The surface covered by this nanobody on zebrafish WD repeat domain-containing protein 83 (wdr83) consisted mostly of loops, with charged side chains lying beside small hydrophobic patches. Every structure and outcome here came from prediction, with no binding ever measured.

Target sequence: MAFPQPRPQAPQLPQHLWRTVDCQQGAVRAVRFNADGNYLLTCGSDKSLKLWSVSRGTLLKTYSGHGYEVLDADGSYDNSQLCSCSSDKTVILWDVASGQVTRKLRGHAGKVNCVQFNEEATVMLSGSIDGTVRCWDTRSRRMEPIQILDESQDGISSLKVSEHELLTGSVDGRVRRYDLRMGQLQVDYIGSPITCVCFSRDGQCTLSSSLDSTVRLLDKSTGEMLGEYSGHVNKGYKLDCCLTDKDTHVLSCSEDGHVYYWDLVEGSLTLKLPVGKAVVQSLSFHPTEPRLLTSMEGRVQVWGAEPEDAAENES

Starting nanobody: QVQLVETGGGLVQPGGSLRLSCTASGFTFSTYAMNWVRQAPGKGLEWLSGISSGGSYTSYADSVKGRFTISRDNAKNTLYLQMNSLQPDDTAVYFCARGGYSSGWYDEYFDYWGQGTQVTVSS

A model of the two together, with the target as the first chain:
């Protein structure tokens, strides 16, 4: 008359170190998966952008052309193009295979903190400390932006694109969501400088991190706060936040050398992942698998949900 | 040419107040974070406060938090520091400094500095 004992479920959270990469780029300001999660981009304070194989941990190509630190980058859905932005006030469009600069776009009046392709890679969007978001046509030889969004009262720190929507975070303490086709704008007031924004995987929520050391989950349609996550340290750095591949947990970088995991629904701290003894500047979560990238100083680490079994690998 | 000119220093009694100004020229003031730094006699530089380019975010060193207030007027290209409850150990040369406002929102490197203004707190 005994019930079957349920088999213990291993956590599906990336907490096991698989790989450490010394990028040779000075400080790595941002680390990003590409769209399919097979490649990663590293943005160096040495002015370089690098592309790596995630599975092999090997350098595939170095992209040189920025005049100062590279602050963010993105890969197009088809892996044919990269974009990057820099303290040199420019956005660069790269051809992946050749490593050549396709366009070097000027116009921002200050450093460019964030950049992303839209889903079709027909547009690049960039956000700057100058308080503007600029939209650039990837297919045109014109060097001028096709649109400038200047609603923010202070610098733009983060942006994300999903379908026809643009989500932005500003130092003015506001998260803005633009409907790029209909020209509509929704504003959510957080009250502290925003460092990172993202959409939930199901597209129903937005997540924001801010310099009050708090990450907040909001209902996209109503602006109602659904969750609030704290205990980490975010007081002076543009730190990344994200959701897991299945929207079960909230993650944040921290100035104390950890990545924090909270249960999305309960809001409780699930894991405090020790990355090192310096600021964890950037993170990126795999689009479909429980795999995490972290950057701390000049090192990038790849984390998986189970220990990498090198002794059982076919090699 | 980038210029930063501090004014408003002087002699004040303990417990007193001063307001420093820094007038900027030669660059687009509204796209740079700005900072106040001081140097007491015989000591190194001490960062005091910073303000974002649009003025919506400010930060302070623990030594001045609650007593000093940074602000800016982008229409007048002017940075301010309101200093209250001054004590003798606030005696220093006060500099305004332009920050790059790089990856950390707090620029560890200041590329242009003013000439400084003397503040003396003495009974």
């Amino acid at each position: 008359m005994a019930f079957p004992q349920p088999r213990p479920q291993a956590p599906q959270l990336p907490q096991h170190l698989w790989r450490t990469v010394d990028c040779q780029q000075g400080a790595v300001r941002a680390v990003r998966f590409n769209a399919d999660g097979n490649y990663l981009l590293t943005c160096g304070s040495d002015k370089s952008l690098k592309l790596w194989s995630v599975s092999r941990g090997t350098l595939l190509k170095t992209y040189s052309g920025h005049g100062y630190e590279v602050l963010d980058a993105d890969g197009s859905y088809d892996n044919s193009q990269l974009c990057s932005c820099s303290s040199d006030k420019t956005v660069i469009l790269w051809d992946v295979a050749s490593g050549q600069v396709t366009r070097k776009l000027r116009g921002h009046a200050g450093k460019v903190n964030c950049v992303q392709f839209n889903e079709e890679a027909t547009v690049m969007l960039s956000g700057s400390i100058d308080g503007t978001v600029r939209c650039w046509d990837t297919r045109s030889r014109r060097m001028e932006p096709i649109q400038i969004l200047d609603e923010s009262q202070d610098g733009i720190s983060s942006l994300k694109v999903s379908e026809h929507e643009l989500l932005t975070g500003s130092v003015d303490g506001r998260v803005r969501r633009y409907d790029l086709r209909m020209g509509q704008l929704q504003v959510d007031y957080i009250g502290s400088p925003i460092t990172c924004v993202c959409f939930s995987r199901d597209g129903q929520c937005t997540l924001s991190s801010s310099l009050d050391s708090t990450v907040r989950l909001l209902d996209k349609s109503t602006g109602e706060m659904l969750g609030e996550y704290s205990g980490h340290v975010n007081k002076g750095y543009k730190l990344d936040c994200c959701l897991t591949d299945k929207d079960t947990h909230v993650l944040s970088c921290s100035e104390d050398g950890h990545v924090y995991y909270w249960d999305l629904v309960e809001g409780s701290l699930t894991l405090k992942l020790p990355v090192g003894k310096a600021v964890v500047q950037s993170l990126s979560f795999h689009p479909t698998e429980p795999r995490l990238l972290t950057s701390m100083e000049g090192r990038v680490q790849v984390w998986g949900a189970e220990p990498e079994d090198a002794a059982e690998n076919e090699s | 040419q980038v210029q930063l000119v501090e004014t408003g220093g002087g002699l004040v009694q303990p417990g007193g107040s001063l307001r420093l100004s820094c007038t900027a020229s030669g660059f687009t003031f509204s796209t740079y974070a700005m900072n106040w730094v001081r140097q007491a006699p015989g000591k190194g530089l001490e960062w005091l406060s910073g303000i974002s380019s649009g003025g919506s975010y400010t930060s302070y060193a623990d030594s001045v938090k609650g007593r000093f207030t940074i602000s800016r007027d982008n229409a007048k290209n002017t940075l301010y520091l309101q200093m209250n409850s001054l004590q003798p150990d606030d005696t220093a040369v006060y500099f305004c400094a332009r920050g790059g406002y790089s990856s950390g929102w707090y620029d560890e490197y200041f590329d242009y500095w003013g000439q400084g203004t003397q503040v003396t707190v003495s009974s």

Numbering runs sequentially along each chain, not by an antibody scheme. Initially, the binder's CDR2 residues Ser52 to Ser56 surrounded target Asp154 with hydrogen bonds. CDR1 lay against target Ala109 and Asp130, while CDR3 reached Lys111, Val171 and Gly236.

The first variant, p.Ser56Thr/p.Gly104Glu, increased predicted affinity and became the parent sequence. In CDR2, Thr56 kept serine's hydrogen bonds to target Asp154, lost one to the Val171 backbone and added packing against Gln153. Threonine retains the hydroxyl while adding a methyl group, which may have improved the fit. Position 104 in CDR3 made no lasting contact before or after, but neither substitution was tested alone.

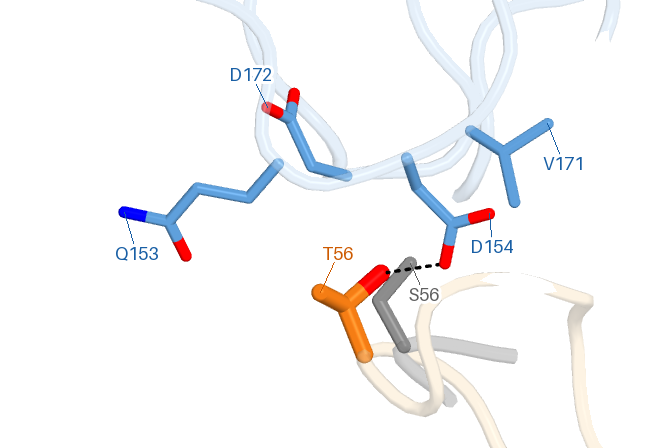
The p.Ser56Thr substitution, with the old side chain gray, the new one orange, and target Gln153, Asp154, Val171 and Asp172 blue. The close-ups each come from a single predicted structure, whose polar contacts are dashed; the text goes by what most predictions agree on, which may be fewer bonds.

In CDR3, p.Ser102Glu/p.Ser103Trp probably decreased predicted affinity and was dropped. Glu102 lost serine's faint contacts, and Trp103 traded a hydrogen bond to the target Gly236 backbone for packing against Ser157, Thr195, Leu211 and Lys238. The binder also moved, obscuring each substitution's contribution.

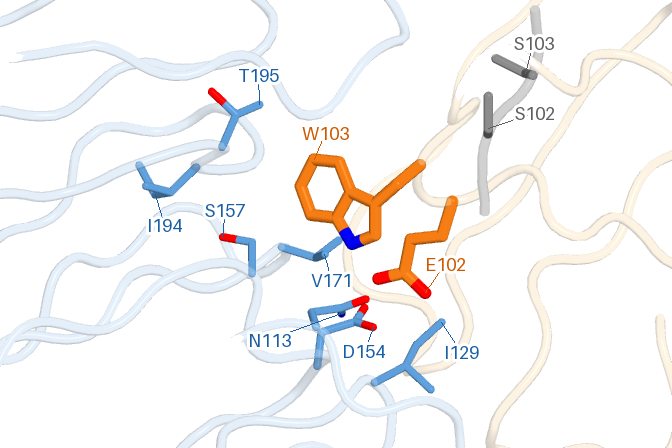
The p.Ser102Glu/p.Ser103Trp pair, overlaid in the new pose near target Ser157, Val171 and Thr195.

With p.Gly99Ser/p.Asp107Glu, also in CDR3, predicted affinity stayed about level, so the parent sequence stood. Position 99 remained out of contact. The longer Glu107 formed a salt bridge with target Arg29 that aspartate had lacked, and in the shifted pose binder Tyr101 and Ser102 gained contacts, without evident net benefit.

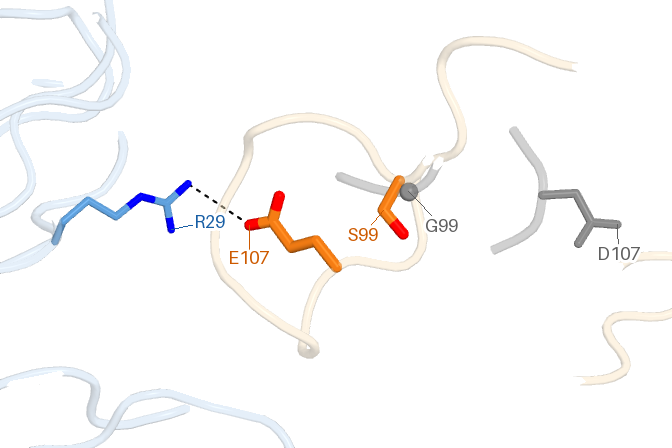
The p.Gly99Ser/p.Asp107Glu pair with target Arg29.

The predicted effect of p.Ser102Glu/p.Trp105Leu was negative, and this CDR3 pair was discarded. Trp105 had only grazed target Tyr237, whereas Leu105, in an altered pose, lay against Lys235 and Gly236. Glu102 now met target Ile129 and Val171, close to Asp154. Repulsion between the two carboxylates may have outweighed several new backbone hydrogen bonds.

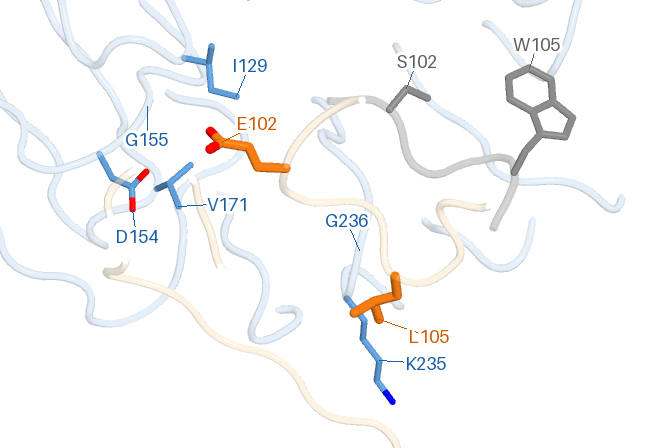
The p.Ser102Glu/p.Trp105Leu pair near target Ile129, Asp154, Val171, Lys235 and Gly236.

The CDR3 substitution p.Tyr101Asp made little difference to predicted affinity and was not kept. Tyrosine had brushed target Lys111, and aspartate similarly brushed Ser87 and Lys111, forming no salt bridge despite its complementary charge. New hydrogen bonds from binder Ser102 and Ser103 brought no apparent advantage.

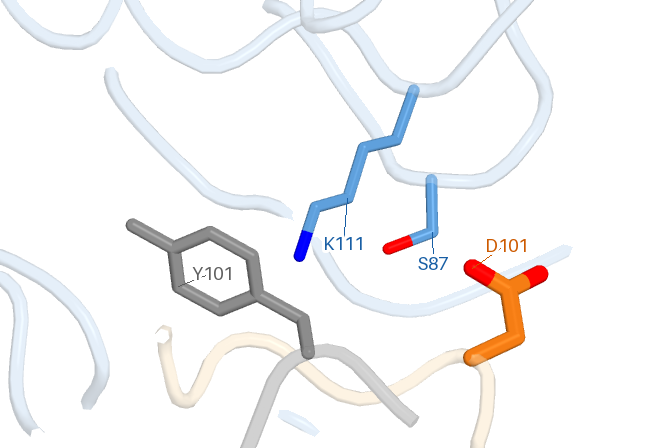
The p.Tyr101Asp substitution beside target Ser87 and Lys111.

Predicted affinity increased with p.Ser30Arg/p.Ser102Glu/p.Ser103Trp, which became the parent sequence. In CDR1, Arg30 lightly touched target Ala109 and Asp130, where serine had made no stable contact. Glu102 was free of the target, while Trp103 exchanged the Gly236 hydrogen bond for packing against target Ser157, Val171, Tyr237 and Lys238. Binder Tyr101 also settled against target Arg29 and Leu71.

The same CDR3 pair without Arg30 had probably been unfavorable, so arginine made the difference in this combination. Attraction to target Asp130 is a plausible reason, though such slight contact leaves the mechanism uncertain.

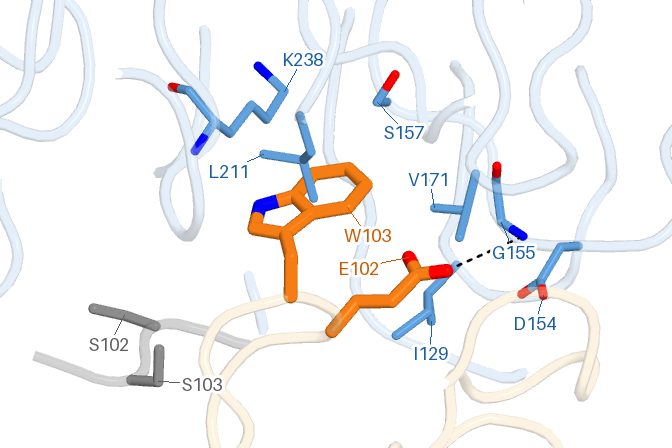
The p.Ser102Glu/p.Ser103Trp part of the variant, near target Ser157, Val171 and Lys238.

For p.Ser52Arg/p.Tyr106Thr, the predicted effect was strongly negative, and the parent sequence was retained. Arg52 in CDR2 rested against target Val171 instead of hydrogen bonding to Asp154, and binder Gly55 lost its bond to Asp154 too. Arginine may have been too bulky for this tight loop, despite its favorable charge. However, Thr106 in CDR3 also lost tyrosine's light contacts with target Gly236 and Tyr237, and binder Tyr101 lost its packing, so the cause was not isolated.

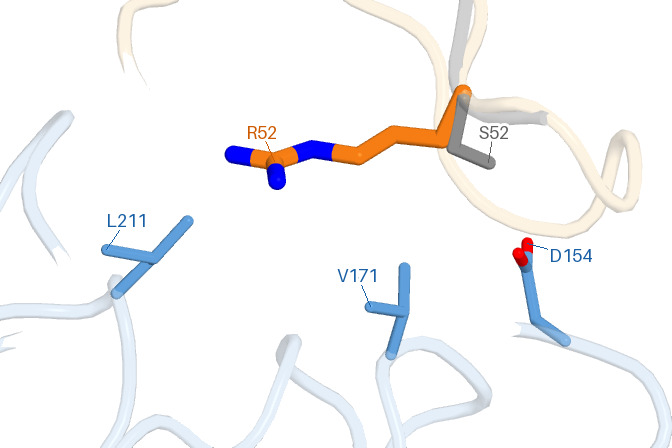
The p.Ser52Arg substitution with target Asp154, Val171 and Leu211.

The variant p.Trp105Met was roughly neutral for predicted affinity and was set aside. Trp105 had no persistent contact in this parent sequence, and the flexible methionine only skimmed target Gly236. Gains at binder Glu102 and Trp103 may have been offset by Tyr101 leaving target Arg29 and Leu71.

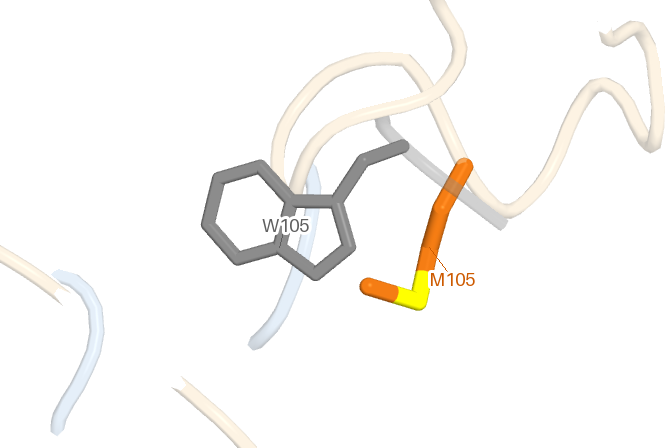
The p.Trp105Met substitution, with no target residue near enough to draw.

At the same position, p.Trp105Leu left predicted affinity essentially unchanged and was not adopted. Unlike tryptophan, leucine packed against target Tyr237. The binder shifted, and its Glu104 replaced Tyr101 against target Arg29 and Leu71, suggesting an exchange of comparable contacts.

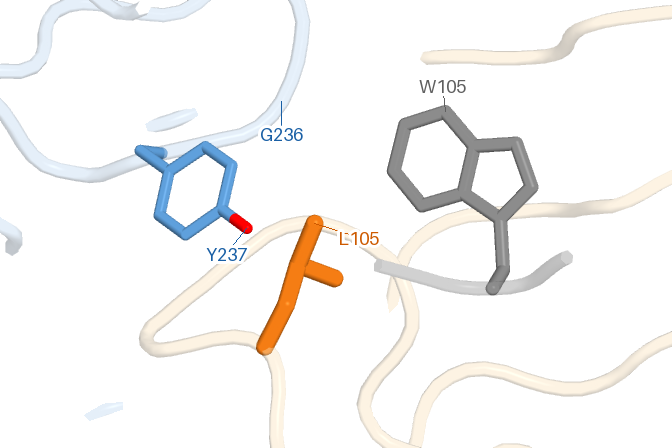
The p.Trp105Leu substitution beside target Gly236 and Tyr237.

In CDR1, p.Ala33Trp had a positive predicted effect and entered the parent sequence. Alanine had made no stable contact, but the much larger indole reached target Val171, and binder Tyr57 gained packing against Leu211. As the only substitution, Trp33 earned the credit, probably by covering hydrophobic surface beside the CDR2 hydrogen bonds.

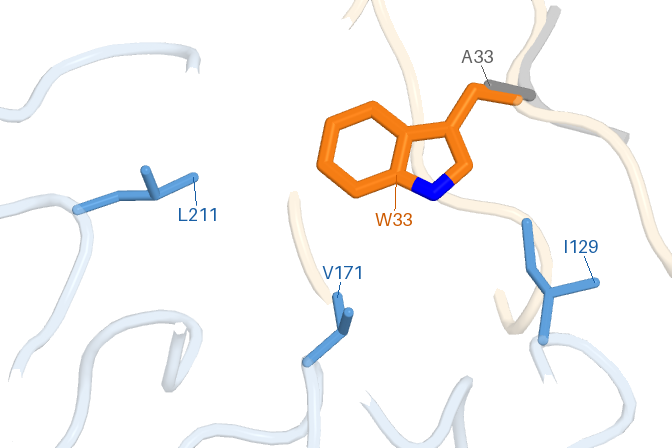
The p.Ala33Trp substitution with target Ile129, Val171 and Leu211.

Repeated on this background, p.Trp105Met produced no clear change in predicted affinity and was left out. Here Trp105 had rested against target Arg29, whereas methionine only grazed Leu211, Lys235 and Gly236. Binder Glu102 gained a salt bridge to Arg29, perhaps compensating for that loss and for Tyr57 leaving target Leu211.

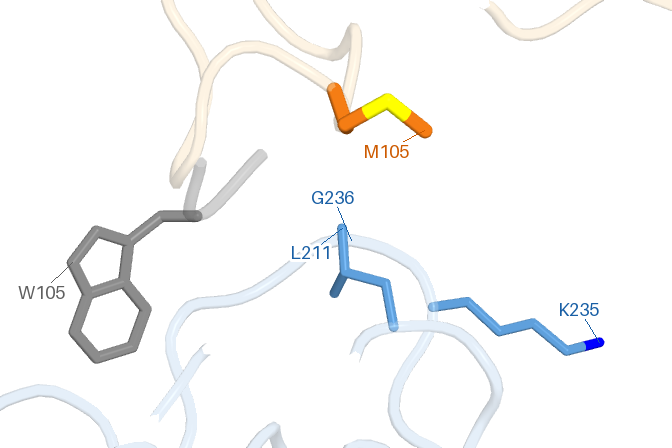
The p.Trp105Met substitution near target Leu211, Lys235 and Gly236.

The combination p.Tyr101Asp/p.Trp105Leu roughly matched the parent sequence in predicted affinity and did not replace it. Tyr101 had packed against target Arg29, Glu69 and Leu71, while Asp101 formed salt bridges with Arg29 and Lys111. Position 105 switched from target Arg29 to Gly236. Charged groups must shed water to pair, which may explain why the bridges did no better than aromatic packing.

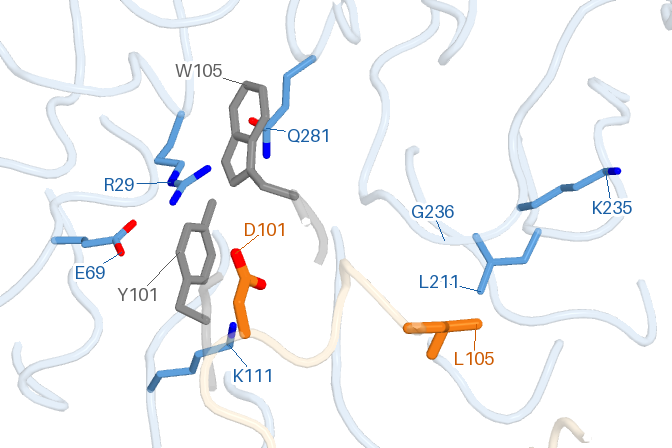
The p.Tyr101Asp/p.Trp105Leu pair near target Arg29, Glu69, Lys111 and Gly236.

Predicted affinity held about steady with p.Tyr57Trp/p.Glu104Met/p.Asp107Met, which was not carried forward. In CDR2, Trp57 kept tyrosine's contact with target Pro193 but lost Leu211. Met104 gave up glutamate's faint contacts with target Gly236 and Tyr237, and position 107 stayed unengaged, so the added hydrophobic side chains apparently found nothing to cover.

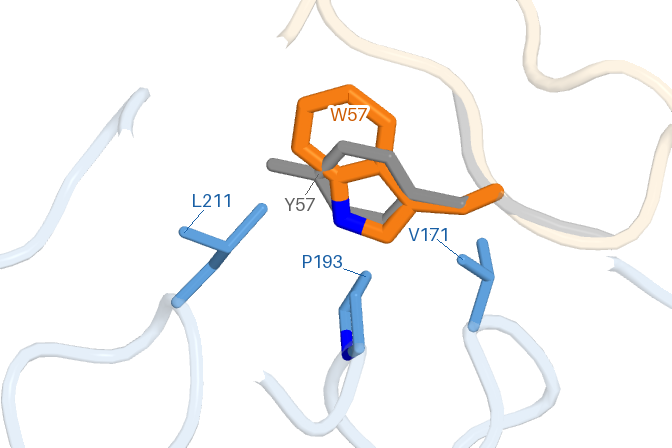
The p.Tyr57Trp substitution with target Val171, Pro193 and Leu211.

For p.Tyr101Asp/p.Asp107Ala, the predicted effect was about neutral, leaving the parent sequence in place. Asp101 replaced tyrosine's packing with a salt bridge to target Arg29 but also sat near Glu69, so attraction and repulsion may have balanced. Neither residue at binder position 107 held a contact.

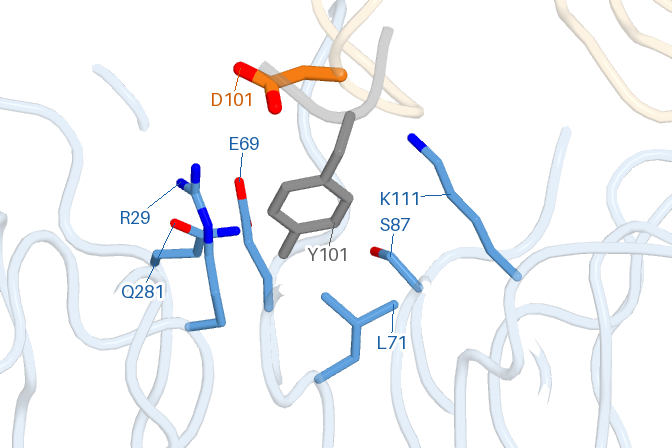
The p.Tyr101Asp substitution near target Arg29, Glu69, Leu71 and Lys111.

The best design overall was p.Ser30Arg/p.Ala33Trp/p.Ser56Thr/p.Ser102Glu/p.Ser103Trp/p.Gly104Glu, with a confidently modelled interface and a large increase in predicted affinity over the start.

Final sequence: QVQLVETGGGLVQPGGSLRLSCTASGFTFRTYWMNWVRQAPGKGLEWLSGISSGGTYTSYADSVKGRFTISRDNAKNTLYLQMNSLQPDDTAVYFCARGGYEWEWYDEYFDYWGQGTQVTVSS

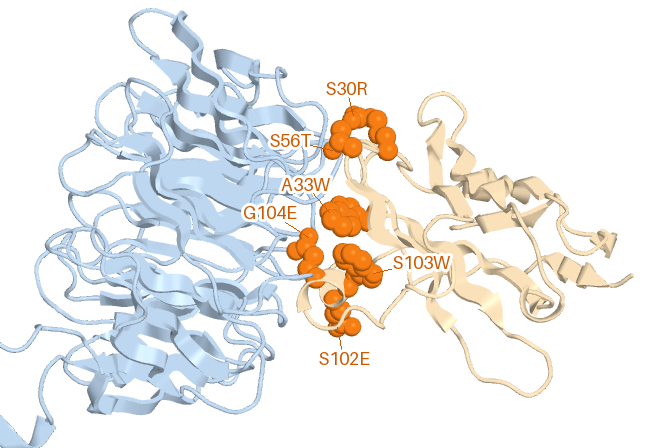
The final complex, with the target pale blue, the binder pale orange and substituted side chains as orange spheres.

Against this target, the predictions favored a compact CDR2, with Ser52, Ser53, Gly54, Gly55 and Thr56 offering hydroxyl and backbone hydrogen bonds to target Asp154. Around it, they favored binder Trp33 against Val171, Tyr57 against Pro193 and Leu211, and Thr31 against Ala109, Gly110 and Asp130. Binder Arg30 helped alongside Glu102 and Trp103, although none of the three was a main contact in the final model.

CDR3 was more permissive. Its Tyr101 and Trp105 covered target Arg29, but aspartate at 101 and leucine or methionine at 105 served about equally, and extra salt bridges brought no clear gain. The things to avoid, both inferred from paired substitutions, were a bulky residue at binder position 52 and an acidic side chain placed close to target Asp154.